Researcher: The target is a ribbon-helix-helix domain-containing protein from Pseudomonadota, and the binder is a nanobody.

Target sequence: MCRVFAGQDPEGYRQINRSIRIDGHSTSIQLEATFWALLDEIAENQNLTTPKFISKLYDEAIEINGAIPNFASMLRTTCALYLRGHRPGMDEQMVPKREAA

Starting nanobody: EVQLVESGGGLVQPGGSLRLSCAASGFTLSNYDMHWVRQAPGKGLEWIGRISTEGTTNYAPSLKSLVTISRDNSKNTLYLQMNSLRAEDTATYYCVRPSYLFLRPNHDRWGQGTTVTVSS

Predicted structure:
Amino acid sequence: MCRVFAGQDPEGYRQINRSIRIDGHSTSIQLEATFWALLDEIAENQNLTTPKFISKLYDEAIEINGAIPNFASMLRTTCALYLRGHRPGMDEQMVPKREAA
Amino acid sequence: EVQLVESGGGLVQPGGSLRLSCAASGFTLSNYDMHWVRQAPGKGLEWIGRISTEGTTNYAPSLKSLVTISRDNSKNTLYLQMNSLRAEDTATYYCVRPSYLFLRPNHDRWGQGTTVTVSS
């Protein structure tokens, strides 16, 4: 088990803070670099900036649950679901994919 | 409470036009991409089109010349204009706010639908 962690590139799990505006407040979020890369990828797929995507996630989570006890944990979970092939929004089978222009 | 209520459905003649409305409450409509989908009797769901937060629209290729999606931010209402209606356009029409969450079940917000019947 130690071999697995010792063999991974440390830049992948370096802690990074980003300041994100949520509900008109500047909020600092700390995540490992790999999770930021995934959030950037997810946001790009949605034609959103990463801050805007995160703000929308926050708003919807509040709508459903009323509170978010650990937002960083929710963001990491979103990344894990993404890697498992989950996607947000409308079923891909219903929405035609954009083709090359 | 997030709610979407479609209206404006009814009986129209072939070749006619109809404008459907979707009244949103509990959220600001212009902050979300919004979609129209329909379901003909005995058929699956068919995507009609969407309008982005910036007002950019995209439509299913087969419907592109026949439909227009718009919104009125002051009324928090989404519209679907349909022209040159045909019998195959008979369906229940839904507005949908897509979820950005990856949870199960899917948390897309759907209206109850409004029924359009195209018949002589």
């Amino acid at each position: 088990m130690c071999r697995v962690f010792a063999g991974q590139d440390p830049e992948g799990y370096r802690q990074i803070n980003r300041s994100i505006r949520i509900d008109g407040h500047s909020t600092s979020i700390q995540l490992e670099a790999t999770f930021w890369a995934l959030l950037d990828e997810i946001a790009e797929n949605q034609n959103l900036t990463t801050p805007k995507f995160i703000s929308k996630l926050y708003d919807e989570a509040i709508e459903i649950n009323g509170a978010i006890p650990n937002f960083a944990s929710m963001l990491r979970t979103t990344c894990a679901l993404y890697l498992r092939g989950h996607r947000p929004g409308m079923d891909e089978q219903m929405v035609p994919k954009r083709e090359a222009a | 409470e997030v709610q979407l209520v479609e209206s404006g459905g009814g009986l129209v003649q072939p070749g006619g036009s109809l404008r459907l409305s979707c009244a949103a409450s509990g959220f600001t409509l212009s902050n979300y991409d919004m979609h129209w989908v329909r379901q003909a009797p005995g058929k699956g769901l068919e995507w009609i089109g969407r309008i982005s937060t910036e007002g950019t629209t995209n439509y299913a290729p087969s419907l592109k010349s026949l439909v227009t999606i718009s919104r009125d931010n002051s009324k928090n209402t989404l519209y679907l204009q349909m022209n040159s209606l045909r019998a195959e356009d008979t369906a229940t029409y839904y507005c949908v706010r897509p979820s950005y969450l990856f949870l199960r079940p899917n948390h897309d917000r759907w209206g109850q639908g409004t029924t359009v019947t195209v018949s002589s």

Numbering runs sequentially along each chain, without an antibody scheme. How does this design sit?

Modeller: All structures and outcomes here are computed predictions, and none has been measured. CDR3 supplies most of the interface. Its F102 nestles among target I42, T78, L81, Y82 and the H86 to P88 loop. Binder S99, Y100 and L101 hydrogen-bond to target E60, while binder R97 and R109 form salt bridges with target E63 on the same helix. Framework residues lie against target M94 to P96.

Researcher: What does L103F in CDR3 do?

Modeller: It is expected to enhance affinity. The leucine has no consistent contact, whereas phenylalanine rests on the target's helical M74, T77 and L81. The larger ring probably reaches a mostly hydrophobic patch that leucine misses. This mutant becomes the baseline.

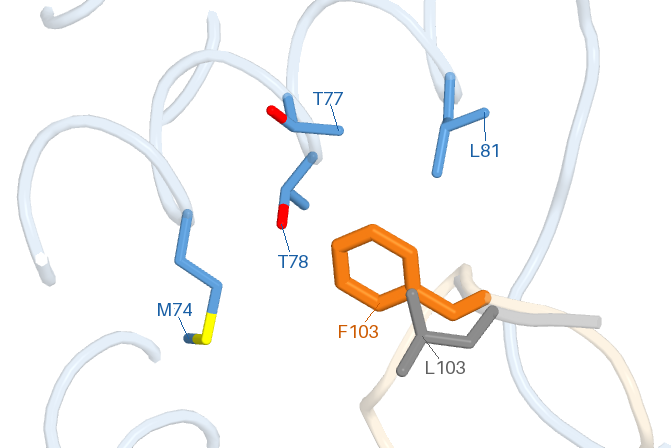
L103F, with the old side chain gray, the new one orange, and target M74, T77, T78 and L81 blue. Only one of the repeated predictions is pictured each time, with dashes for its possible hydrogen bonds; a bond that most other predictions lack is treated as absent in the text.

Researcher: And R104Q, next door?

Modeller: Predicted binding is much weaker. Arginine's salt bridge to target E92 disappears, and glutamine finds no lasting partner. The nanobody shifts, and its H35 and V96 leave target M90, so the charge may help position it. The baseline keeps R104.

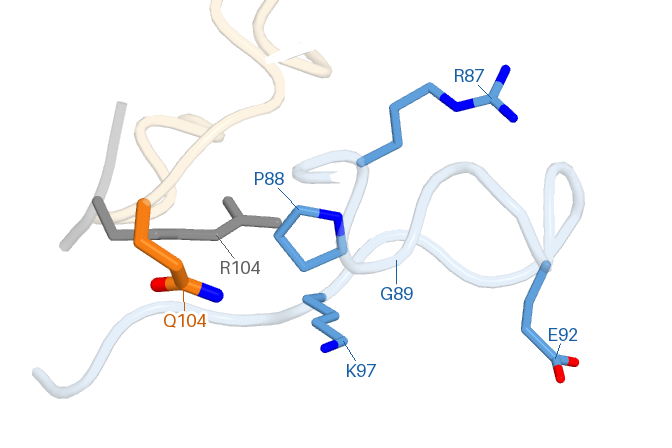
R104Q with target R87, P88, G89, E92 and K97.

Researcher: How does N106W, also in CDR3, fare?

Modeller: The predicted effect is strongly negative, so N106 stays. Although it bonds to target G89 in the starting model, neither residue holds a steady contact in this comparison. The contacts leave the loss unexplained.

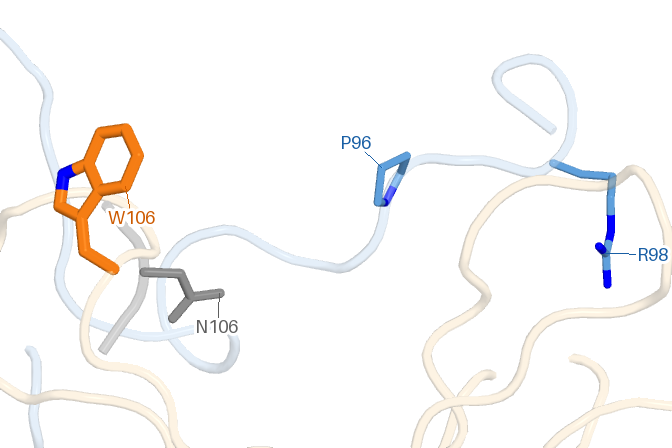
N106W with target P96 and R98.

Researcher: What about D108N, further along the loop?

Modeller: The modelled interface improves. Aspartate only rests against target G89. Asparagine keeps that contact and adds hydrogen bonds to the G89 backbone and target Q93, plausibly because its amide can donate hydrogen bonds as aspartate cannot. D108N joins L103F in the baseline.

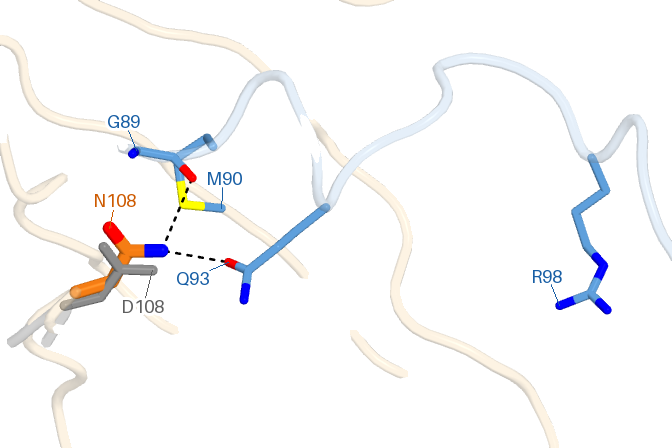
D108N with target G89, M90, Q93 and R98.

Researcher: And the neighbouring swap, R109E?

Modeller: It is predicted to impair binding severely and is dropped. Arginine pairs with target E63, while the mutant has no reliable placement. Glutamate would set one negative charge against another, probably turning attraction into repulsion.

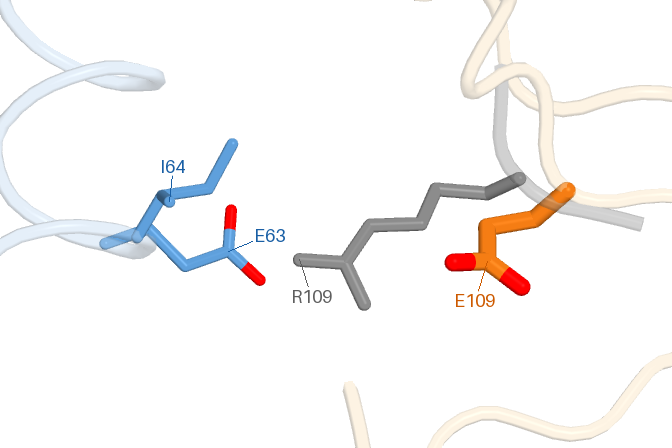
R109E with target E63 and I64.

Researcher: What happens with L101P in CDR3?

Modeller: The modelled interface deteriorates sharply. Leucine lies against target L57 and E60, but with proline the binding arrangement becomes uncertain. Proline restricts the backbone and removes its amide hydrogen, which may spoil the loop's fit to this helix. L101 stays.

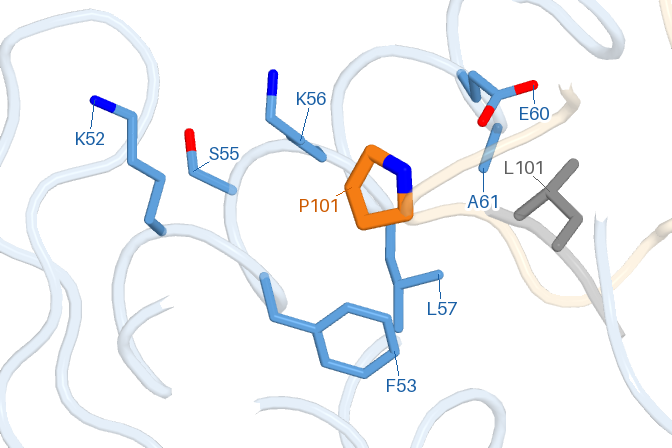
L101P laid onto the earlier design's pose, with target residues including K56, L57 and E60.

Researcher: What does R104Y give?

Modeller: Predicted binding is weaker, so the baseline stands. Here arginine leans on target H86, and tyrosine keeps no regular contact. Binder L101 gains a backbone hydrogen bond to target E60, which apparently does not compensate.

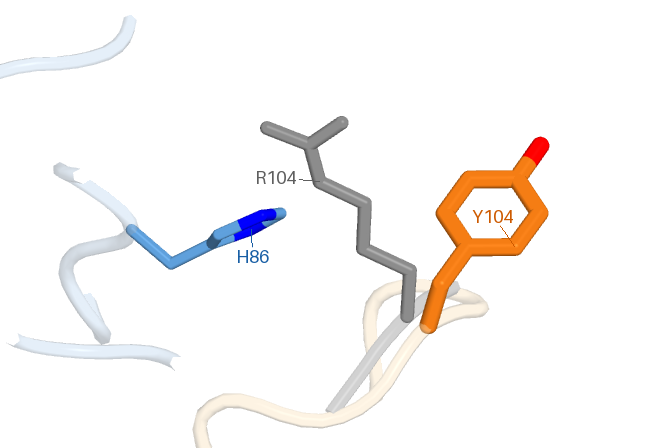
R104Y with target H86.

Researcher: How about H107M in the same loop?

Modeller: It is expected to reduce affinity greatly. Histidine sits against target I64, and the mutant cannot be placed with confidence. Methionine could suit a hydrophobic neighbour, so histidine's ring shape or polarity may be what matters. H107 is retained.

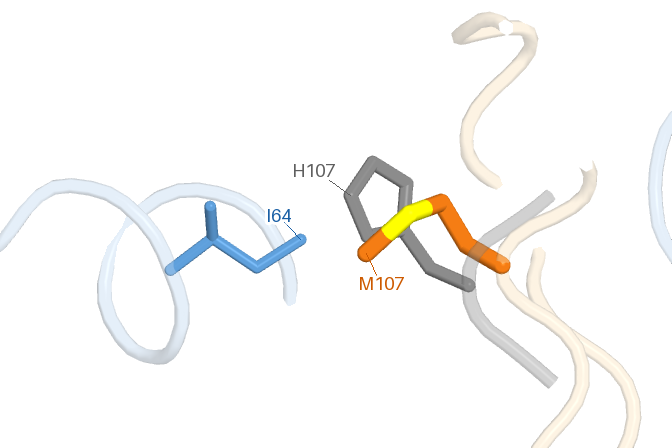
H107M with target I64.

Researcher: And H35V, over in CDR1?

Modeller: The predicted effect is negative. Histidine presses on target M90, whereas valine only grazes target P96. Other contacts rearrange: binder D33 picks up target M90 as binder V96 loses it, and binder N108 no longer rests on target G89. Valine may be too short to fill the space, and H35 stays.

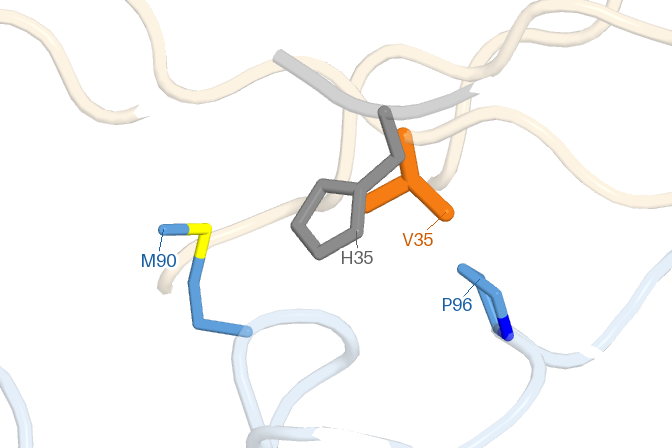
H35V with target M90 and P96.

Researcher: Back in CDR3, what does S99L do?

Modeller: Predicted binding is far weaker, and the swap is discarded. Serine hydrogen-bonds to target E60, and its backbone pairs with that of target G89. Leucine yields no dependable binding mode, perhaps because it adds bulk and lacks the hydroxyl.

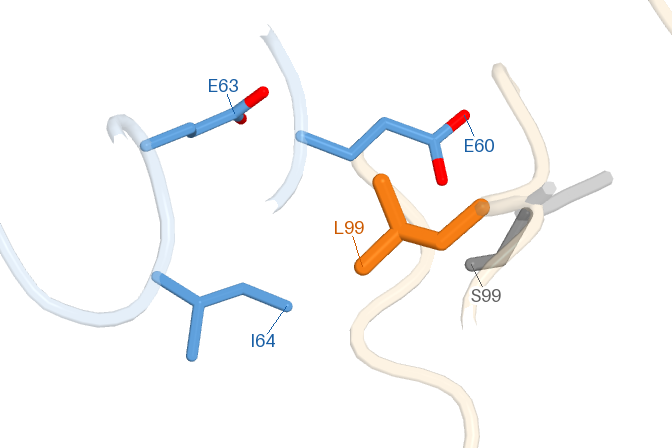
S99L with target E60, E63 and I64.

Researcher: What about R104I?

Modeller: The modelled interface deteriorates badly, so arginine remains. Isoleucine does not replace the contact with target H86. Binder Y100 also loses its packing against target L48, as does binder N108 against target G89, suggesting that position 104 supports the wider loop.

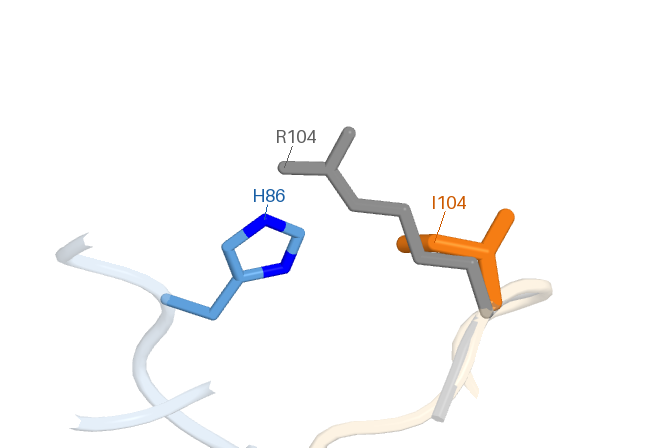
R104I with target H86.

Researcher: And F102N, in the middle of CDR3?

Modeller: It is predicted to impair binding heavily. Phenylalanine fills the pocket between target I42, T78, L81, Y82 and the H86 to P88 loop. The mutant has no convincing fit, probably because a small polar amide cannot replace that broad nonpolar surface. F102 is kept.

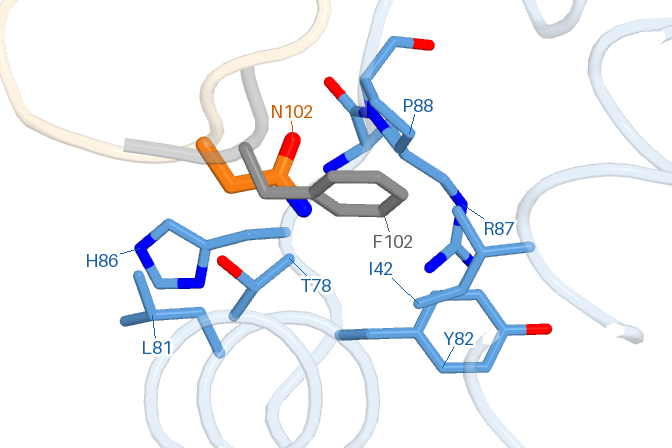
F102N with target I42, T78, L81, Y82, H86, R87 and P88.

Researcher: How does T53E in CDR2 fare?

Modeller: Predicted binding is stronger. Threonine has no stable partner, while glutamate forms salt bridges with the target's helical K52 and K56. Its length and negative charge appear to suit these lysines. Binder F102 also gains a backbone hydrogen bond to target H86. T53E enters the baseline.

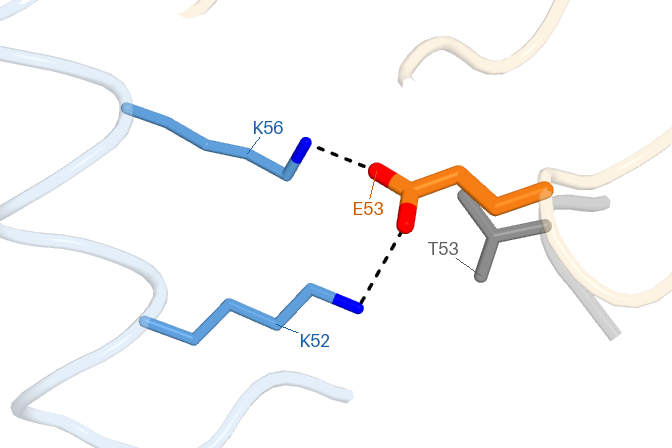
T53E with target K52 and K56.

Researcher: What happens with R104N?

Modeller: It is expected to reduce affinity sharply and is left out. Asparagine loses arginine's contact with target H86, binder F102 loses its bond to that histidine, and binder F103 leaves target M74 and T77. Glutamine, tyrosine, isoleucine and asparagine all fall short here, so arginine's combination of reach and charge seems important.

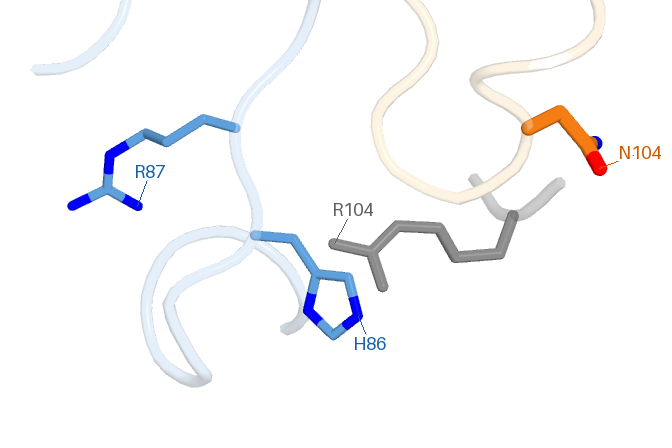
R104N with target H86 and R87.

Researcher: And S99Y?

Modeller: The predicted effect is strongly negative, so S99 stays. Serine's bonds to target E60 and G89 give way to an unsettled model. Tyrosine has a hydroxyl yet fares poorly like leucine, which suggests there is little room here.

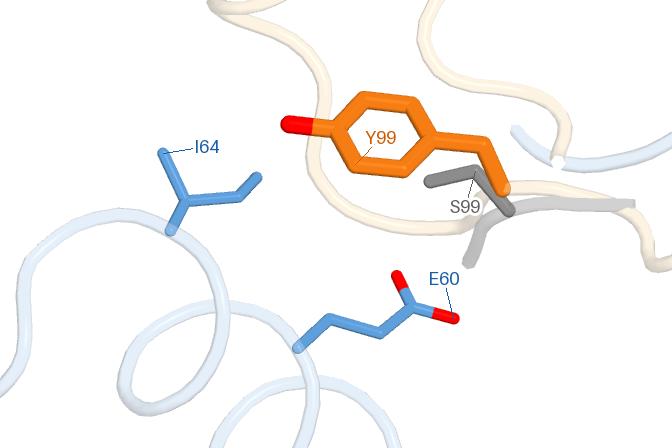
S99Y with target E60 and I64.

Researcher: What does the adjacent Y100P do?

Modeller: The modelled interface deteriorates greatly, and the baseline is unchanged. Tyrosine lies against target L48 and K56, with its backbone bonded to target E60. The mutant has no trustworthy placement, plausibly because proline removes both the aromatic ring and the backbone donor.

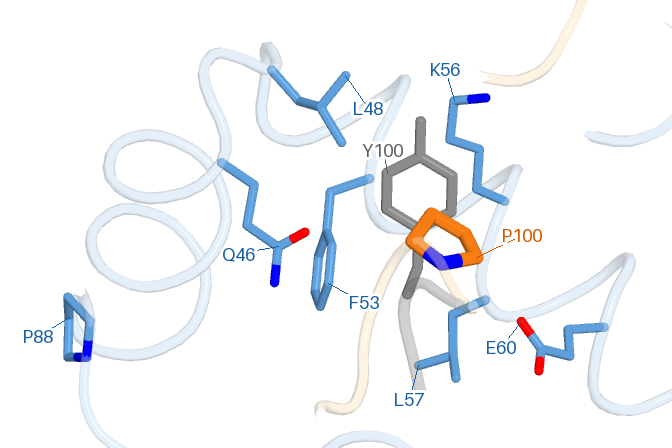
Y100P with target residues including L48, F53, K56, L57 and E60.

Researcher: Which design comes out best overall?

Modeller: T53E+L103F+D108N, whose predicted binding is far stronger than the start's, with a confidently modelled interface.

Its sequence: EVQLVESGGGLVQPGGSLRLSCAASGFTLSNYDMHWVRQAPGKGLEWIGRISEEGTTNYAPSLKSLVTISRDNSKNTLYLQMNSLRAEDTATYYCVRPSYLFFRPNHNRWGQGTTVTVSS

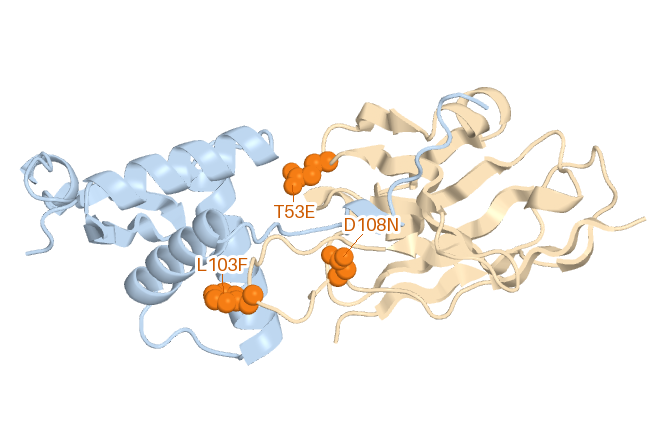
The whole final complex, with the target pale blue, the binder pale orange and the side chains of T53E+L103F+D108N as orange spheres.

Researcher: So what does this target want from a binder?

Modeller: The predictions favor aromatic rings at binder positions 102 and 103, covering the hydrophobic surface around target L81. They also favor complementary charges: binder R97 and R109 facing target E63, and binder E53 facing target K52 and K56. Small S99 suits target E60, and the amide of binder N108 suits the target G89 backbone. Binder H35, Y100, L101, R104, N106 and H107 each outperform the replacements tried.

The predictions disfavor proline at binder position 100 or 101, bulk at 99, tryptophan at 106, a small polar residue at 102, neutral substitutes at 104 and a negative charge at 109.